# Substitutions in a minibinder against a HEAT repeat domain-containing protein

The target was a HEAT repeat domain-containing protein from Enterobacteriaceae, possibly a single domain of it.

Target sequence: MLSEIVDRLIALTKEREPSVVIAAALALGEGAPDTSDVVECLMSLTENSEPLIKSAGATALGRLYRRRR

Starting minibinder: SSEEALREAIKYVKEVVEKLKKGEKVDREAVKRRIREYLEKMNHDDVFEFAAQGAEILSDGGASAAQRELGVDILLLAAARMAVLAKEAREKAS

Folding the sequences together gives this model.
Amino acid sequence: MLSEIVDRLIALTKEREPSVVIAAALALGEGAPDTSDVVECLMSLTENSEPLIKSAGATALGRLYRRRR
Amino acid sequence: SSEEALREAIKYVKEVVEKLKKGEKVDREAVKRRIREYLEKMNHDDVFEFAAQGAEILSDGGASAAQRELGVDILLLAAARMAVLAKEAREKAS
């Protein structure tokens, strides 16, 4: 079910391993619906202290908003 | 067909996971290449569905480092493919 996949990806963005968080964020940005849960998840990543996670969050948000148009 | 490609890609990933569980070495670049070939045959929705395989691997608390690496590779390859498909759709619509 799509909501289960999205929820699983969101949970992965909360892990400690940066490579997992980055990959999950990018998958969300390219494939997930622009629901409030997804947007809030990606917004929180843009405030992460790890520069690569910040970048992934910002990239994913840009992709998400481009798709919704 | 996209559905056939998705089904075969899932089967392939499960075979690779079983090899990794047995401690067998896999050629990471060959695996990524094979997955890319499957992804090229999928539509956007099926690529996102395939990304679920990577998420499932990573959500398994018992996954080894090699299995977690595979999960990350799947997510990144799926994201890249979806980006290409979205770009193509945008260009066709303009």

Every structure and every effect described here came from computational prediction, and none was confirmed by experiment.

## H44P

The H44P design was predicted to bind more weakly than the running best, at this point the starting sequence. His44, in the binder's third helix, had hydrogen-bonded to the backbone of target Glu30, whereas proline made no lasting contact. Proline cannot donate a hydrogen bond and may also have disturbed the helix.

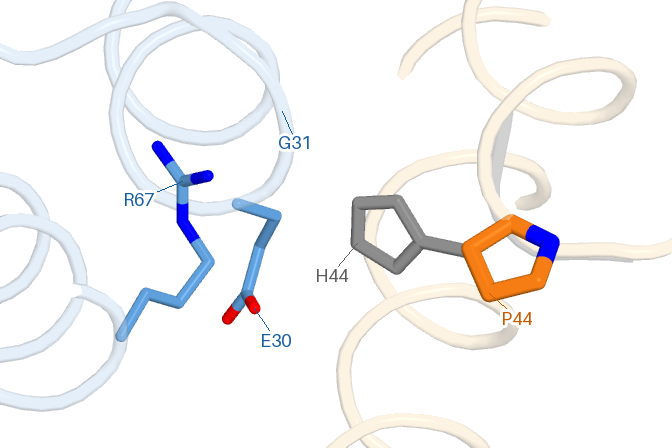
H44P near target Glu30, Gly31 and Arg67, with the old side chain in gray, the new one in orange and target residues in blue. Throughout, dashed lines are the polar contacts of just the one model drawn; a bond that most other predictions lack is treated as absent in the text.

## A79M

The A79M substitution severely compromised predicted affinity. Ala79, in the binder's fourth helix, had rested against target Leu26, and with methionine there the binder could not be placed with confidence. The helices probably approached too closely at this spot to admit a long side chain.

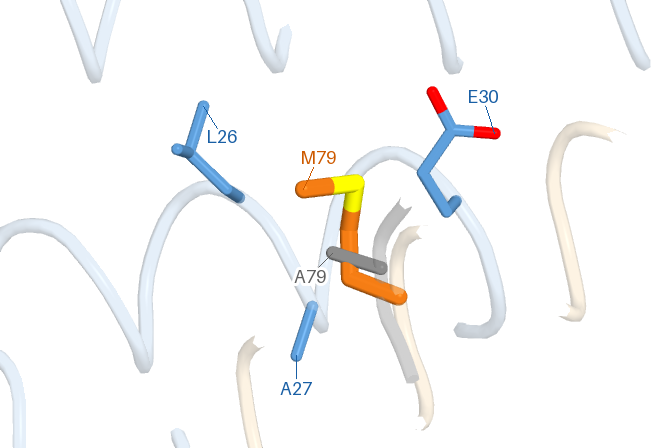
A79M with target Leu26, Ala27 and Glu30.

## L75Y

With L75Y, predicted binding moved sharply downward. Leu75 of the binder's fourth helix had nestled against target Leu9 and Ala23, and the tyrosine design had no reliable binding mode. A rigid ring with a polar tip was presumably a poor match for this aliphatic patch.

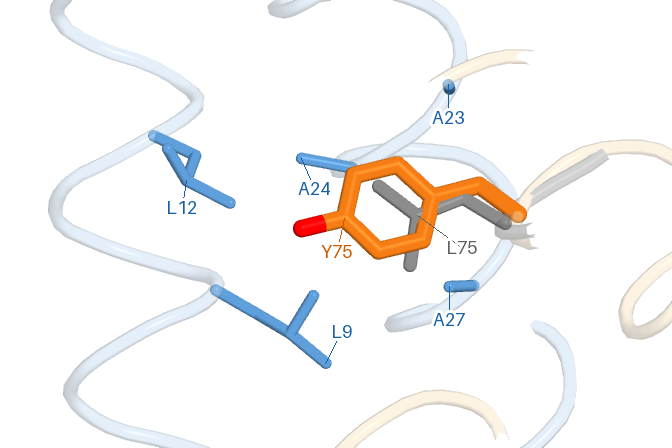
L75Y laid onto the earlier design's pose, with target Leu9, Leu12, Ala23, Ala24 and Ala27.

## R68F

Relative to the running best, R68F greatly lowered computed affinity. Arg68, in the binder's fourth helix, had formed salt bridges with Glu15 and Glu17 in a target loop. Phenylalanine offered those carboxylates no countercharge, which may be why the arrangement of the complex became uncertain.

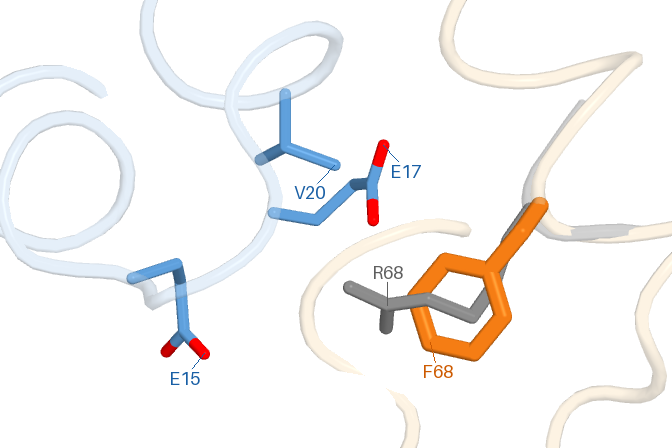
R68F beside target Glu15, Glu17 and Val20.

## R68Q

For R68Q, predicted affinity worsened. Binder Gln68 made no stable contact in place of the salt bridges to target Glu15 and Glu17. The penalty was milder than with phenylalanine, but polarity alone seemed insufficient, pointing to a need for arginine's charge, its reach, or both.

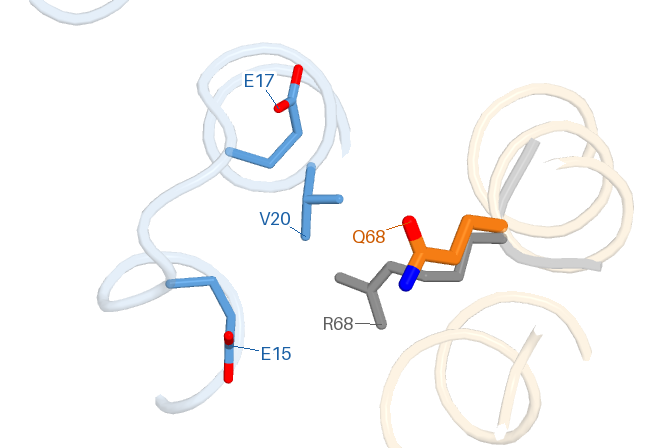
R68Q beside target Glu15, Glu17 and Val20.

## L58A

The L58A design was expected to bind far more weakly than the running best. Leu58, in the binder's third helix, had lain against target Leu12 and Val20. Trimming it to a methyl group left no well-defined complex, probably because too much hydrophobic contact was removed.

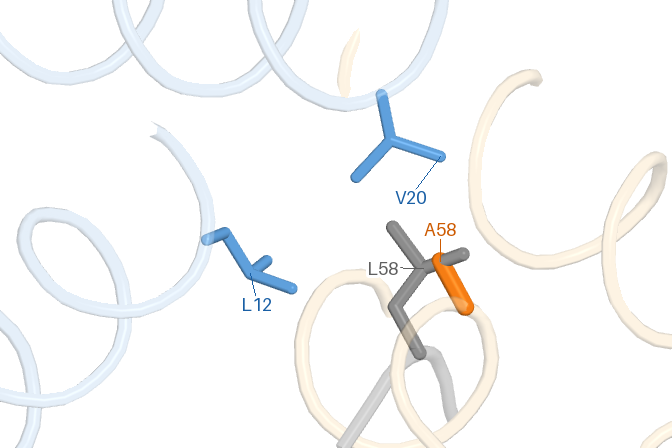
L58A with target Leu12 and Val20.

## F48T

The F48T substitution cut modelled affinity drastically. From the binder's third helix, Phe48 had reached into a pocket lined by target Leu2, Ile5, Val6 and Leu9 on one side and Gly31 and Ala32 on another. The threonine design could not be positioned confidently, and its short, partly polar side chain was unlikely to fill that space.

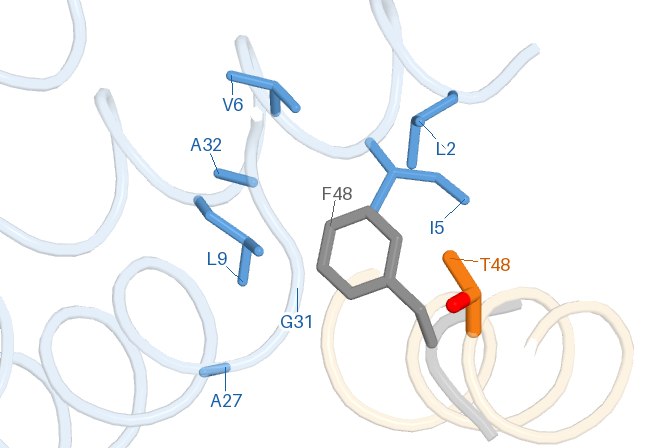
F48T among target Leu2, Ile5, Val6, Leu9, Ala27, Gly31 and Ala32.

## L76Q

With L76Q, predicted binding showed no clear movement either way. Leu76, in the binder's fourth helix, had leaned on target Ala23, which glutamine only grazed. That contact apparently contributed little. The substitution was not carried forward, and the starting sequence remained the running best.

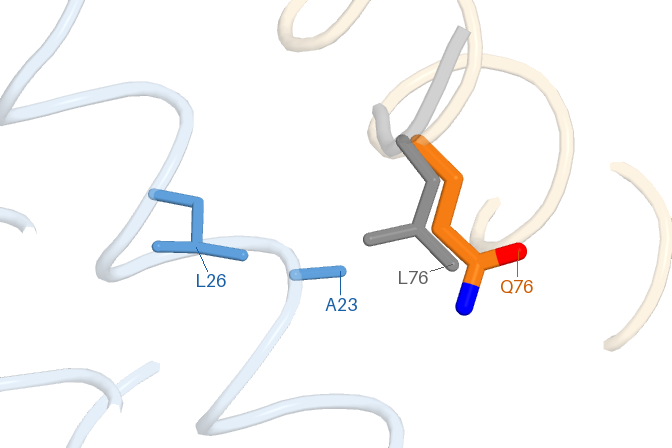
L76Q next to target Ala23 and Leu26.

## A86E

With the running best as the baseline, A86E raised predicted affinity. Ala86, in the binder's fourth helix, had made no consistent contact, but glutamate reached target Arg63 and formed a salt bridge. Binder Arg90 also gained a hydrogen bond to the backbone of target Arg66. An acidic side chain plausibly suited this arginine-rich end of the target, and A86E was carried forward.

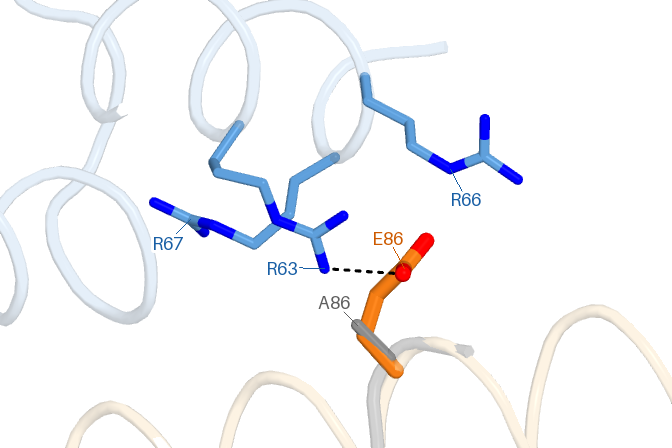
A86E with target Arg63, Arg66 and Arg67.

## L58W

For L58W, computed affinity worsened greatly against the new running best. Where binder Leu58 had fitted against target Leu12 and Val20, tryptophan left the binder without a dependable placement. Taken with the alanine result, this suggested a site suited to a medium-sized hydrophobic residue.

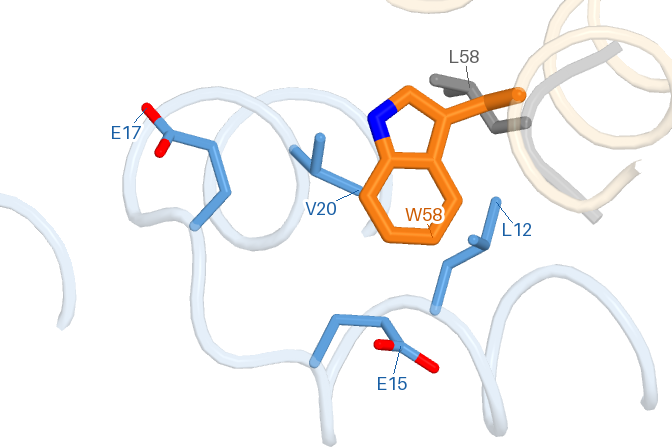
L58W near target Leu12, Glu15, Glu17 and Val20.

## R90Y

The R90Y design was predicted to bind less tightly than the running best. Arg90, in the binder's fourth helix, had sat close to the like charge of target Arg66, yet it also lay against that residue and hydrogen-bonded to its backbone. Tyrosine held no persistent contact, so the lost interactions seemed to outweigh any relief from repulsion.

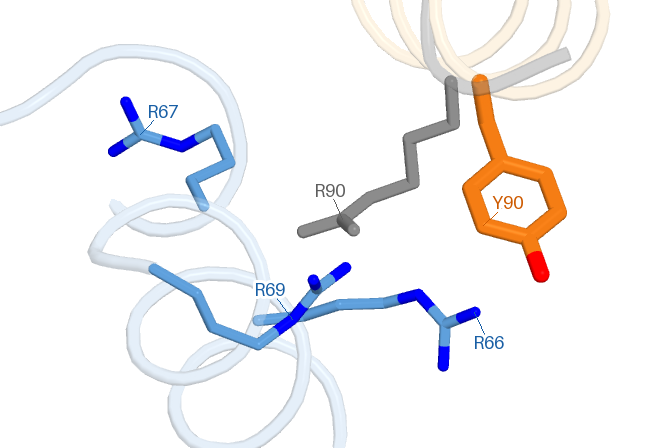
R90Y with target Arg66, Arg67 and Arg69.

## V72L

The V72L substitution badly compromised expected affinity. Val72, in the binder's fourth helix, had touched target Val20. Leucine kept that contact and added target Ser19, but binder Leu75 lost its packing against target Leu9. The longer side chain may have propped the helices apart, gaining a peripheral contact at the expense of a more valuable one.

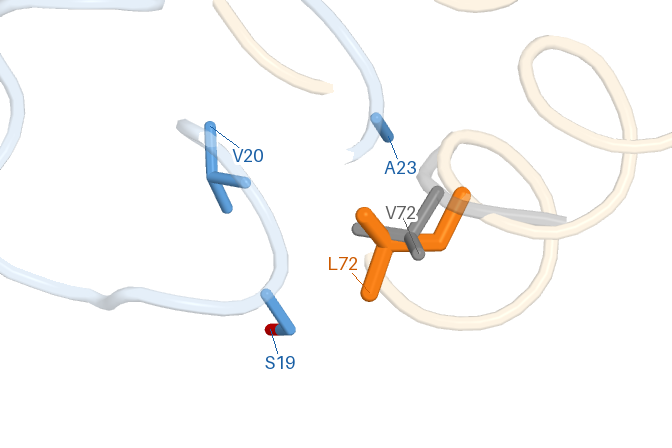
V72L beside target Ser19, Val20 and Ala23.

## A83S

With A83S, predicted binding moved upward. Ala83, in the binder's fourth helix, had only brushed target Glu30 and Arg63, whereas serine hydrogen-bonded to Arg63. The hydroxyl probably suited these charged surroundings while adding little bulk. A83S joined A86E in the running best.

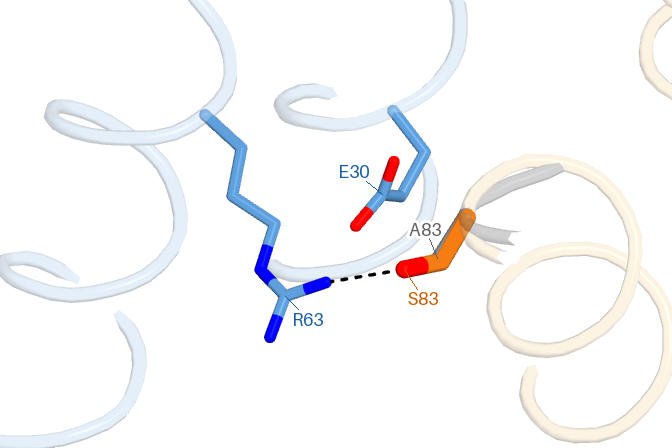
A83S with target Glu30 and Arg63.

## A52V

Against the running best, A52V lowered modelled affinity by a wide margin. Ala52, in the binder's third helix, had packed against target Ile5, and valine did too, so the contacts alone did not explain the drop. Crowding by the branched side chain was one possibility.

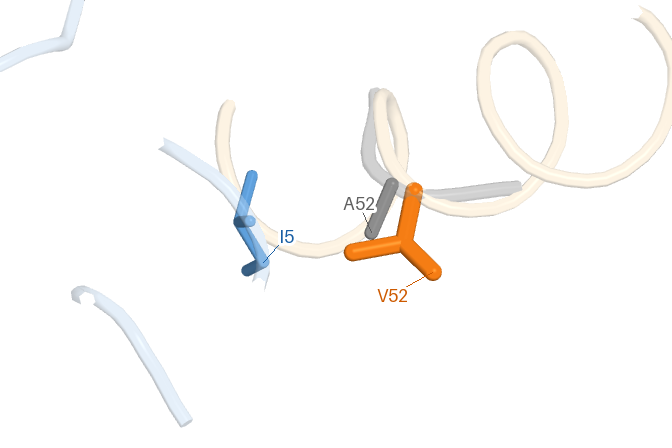
A52V next to target Ile5.

## F48V

For F48V, predicted affinity became far worse. Binder Phe48 had occupied the pocket formed by target Leu2, Ile5, Val6, Leu9, Gly31 and Ala32, and with valine no convincing complex emerged. Valine resembles threonine in shape but lacks the hydroxyl, so the similar outcomes suggested that a nonpolar side chain was not enough without the ring's size and reach.

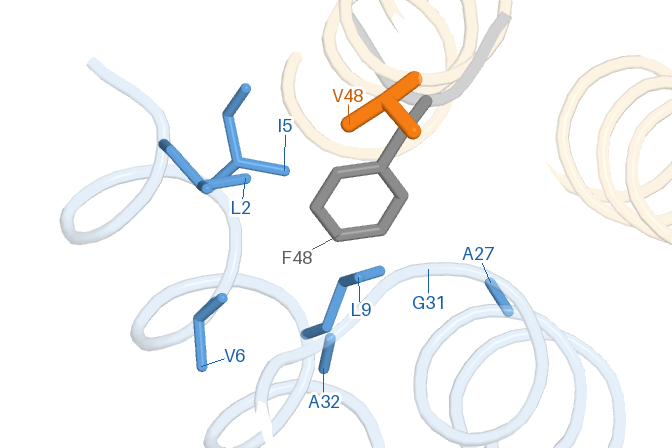
F48V among target Leu2, Ile5, Val6, Leu9, Ala27, Gly31 and Ala32.

## A52G

The A52G design was predicted to bind more strongly than the running best. Binder Gly52 made only glancing contact with target Ile5, less than alanine had, but binder Ala55, about a turn along the helix, gained packing against target Arg8. Removing the methyl group may have let the helix settle closer, a reading that also fitted the A52V result. A52G was kept alongside A83S and A86E.

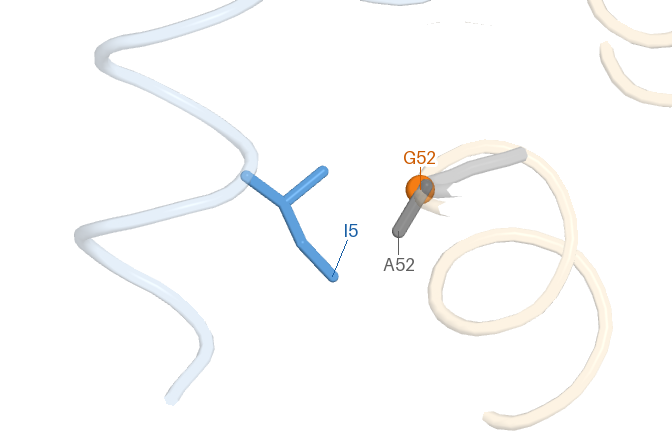
A52G next to target Ile5.

## F48Y

The F48Y substitution sharply reduced computed affinity. Binder Tyr48 lay against target Pro18, away from the hydrophobic pocket that phenylalanine had filled, and binder Ala55 lost its contact with target Arg8. The pocket may have had neither room nor a hydrogen-bonding partner for the added hydroxyl, shifting the binder into a different pose. Phenylalanine was retained.

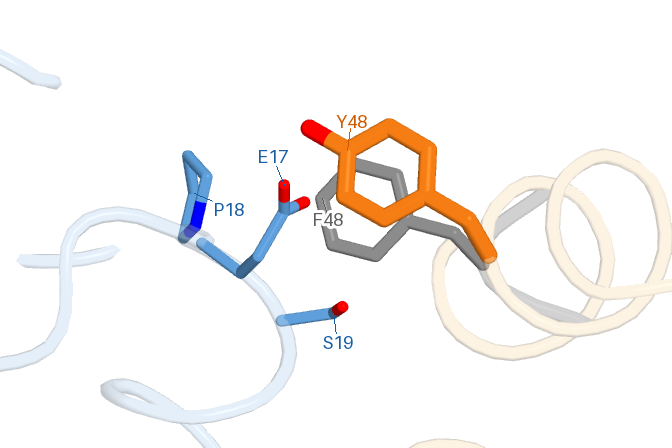
F48Y with target Glu17, Pro18 and Ser19, the old binder laid onto the new pose.

## The final design: A52G/A83S/A86E

The best design of the series carried A52G/A83S/A86E and was predicted, with a confident interface, to bind far more strongly than the starting sequence.

Final minibinder: SSEEALREAIKYVKEVVEKLKKGEKVDREAVKRRIREYLEKMNHDDVFEFAGQGAEILSDGGASAAQRELGVDILLLAAARMSVLEKEAREKAS

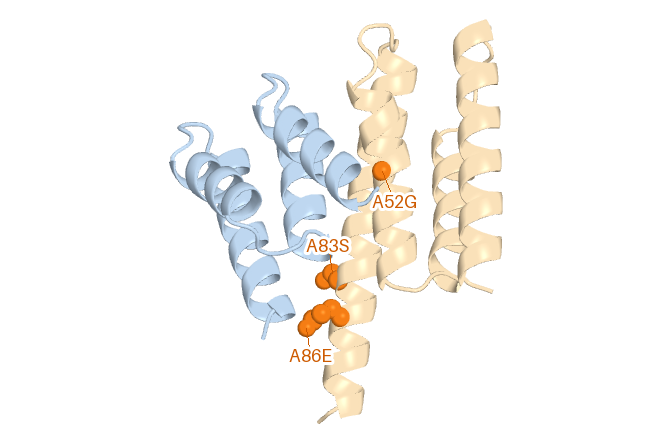
The whole final complex, with the target in pale blue, the binder in pale orange and the side chains that differ from the start as orange spheres.

## What this target wants from a binder

The predictions favored a closely fitted hydrophobic core on the binder's third and fourth helices. It comprised Phe48 in the pocket around target Ile5 and Leu9, Leu58 against target Leu12 and Val20, Val72 against target Val20, and Leu75 against target Leu9 and Ala23. Small residues did best at binder position 52, where glycine faced target Ile5, and at 79, where alanine met target Leu26. Position 76 was more forgiving and accepted glutamine.

Around that core, the predictions favored polar partners: binder Arg68 for target Glu15 and Glu17, and binder His44 and Arg90 for the backbones of target Glu30 and Arg66, respectively. Binder Ser83 and Glu86 each helped and engaged target Arg63 when introduced, although neither contact was a steady feature of the final model, so the reason for their benefit remained tentative.

The changes to avoid, by these predictions, were extra bulk at binder positions 52, 58, 72, 75 and 79, smaller side chains at 48 and 58, a hydroxyl on the ring at 48, proline at 44, and uncharged replacements for the arginines at 68 and 90.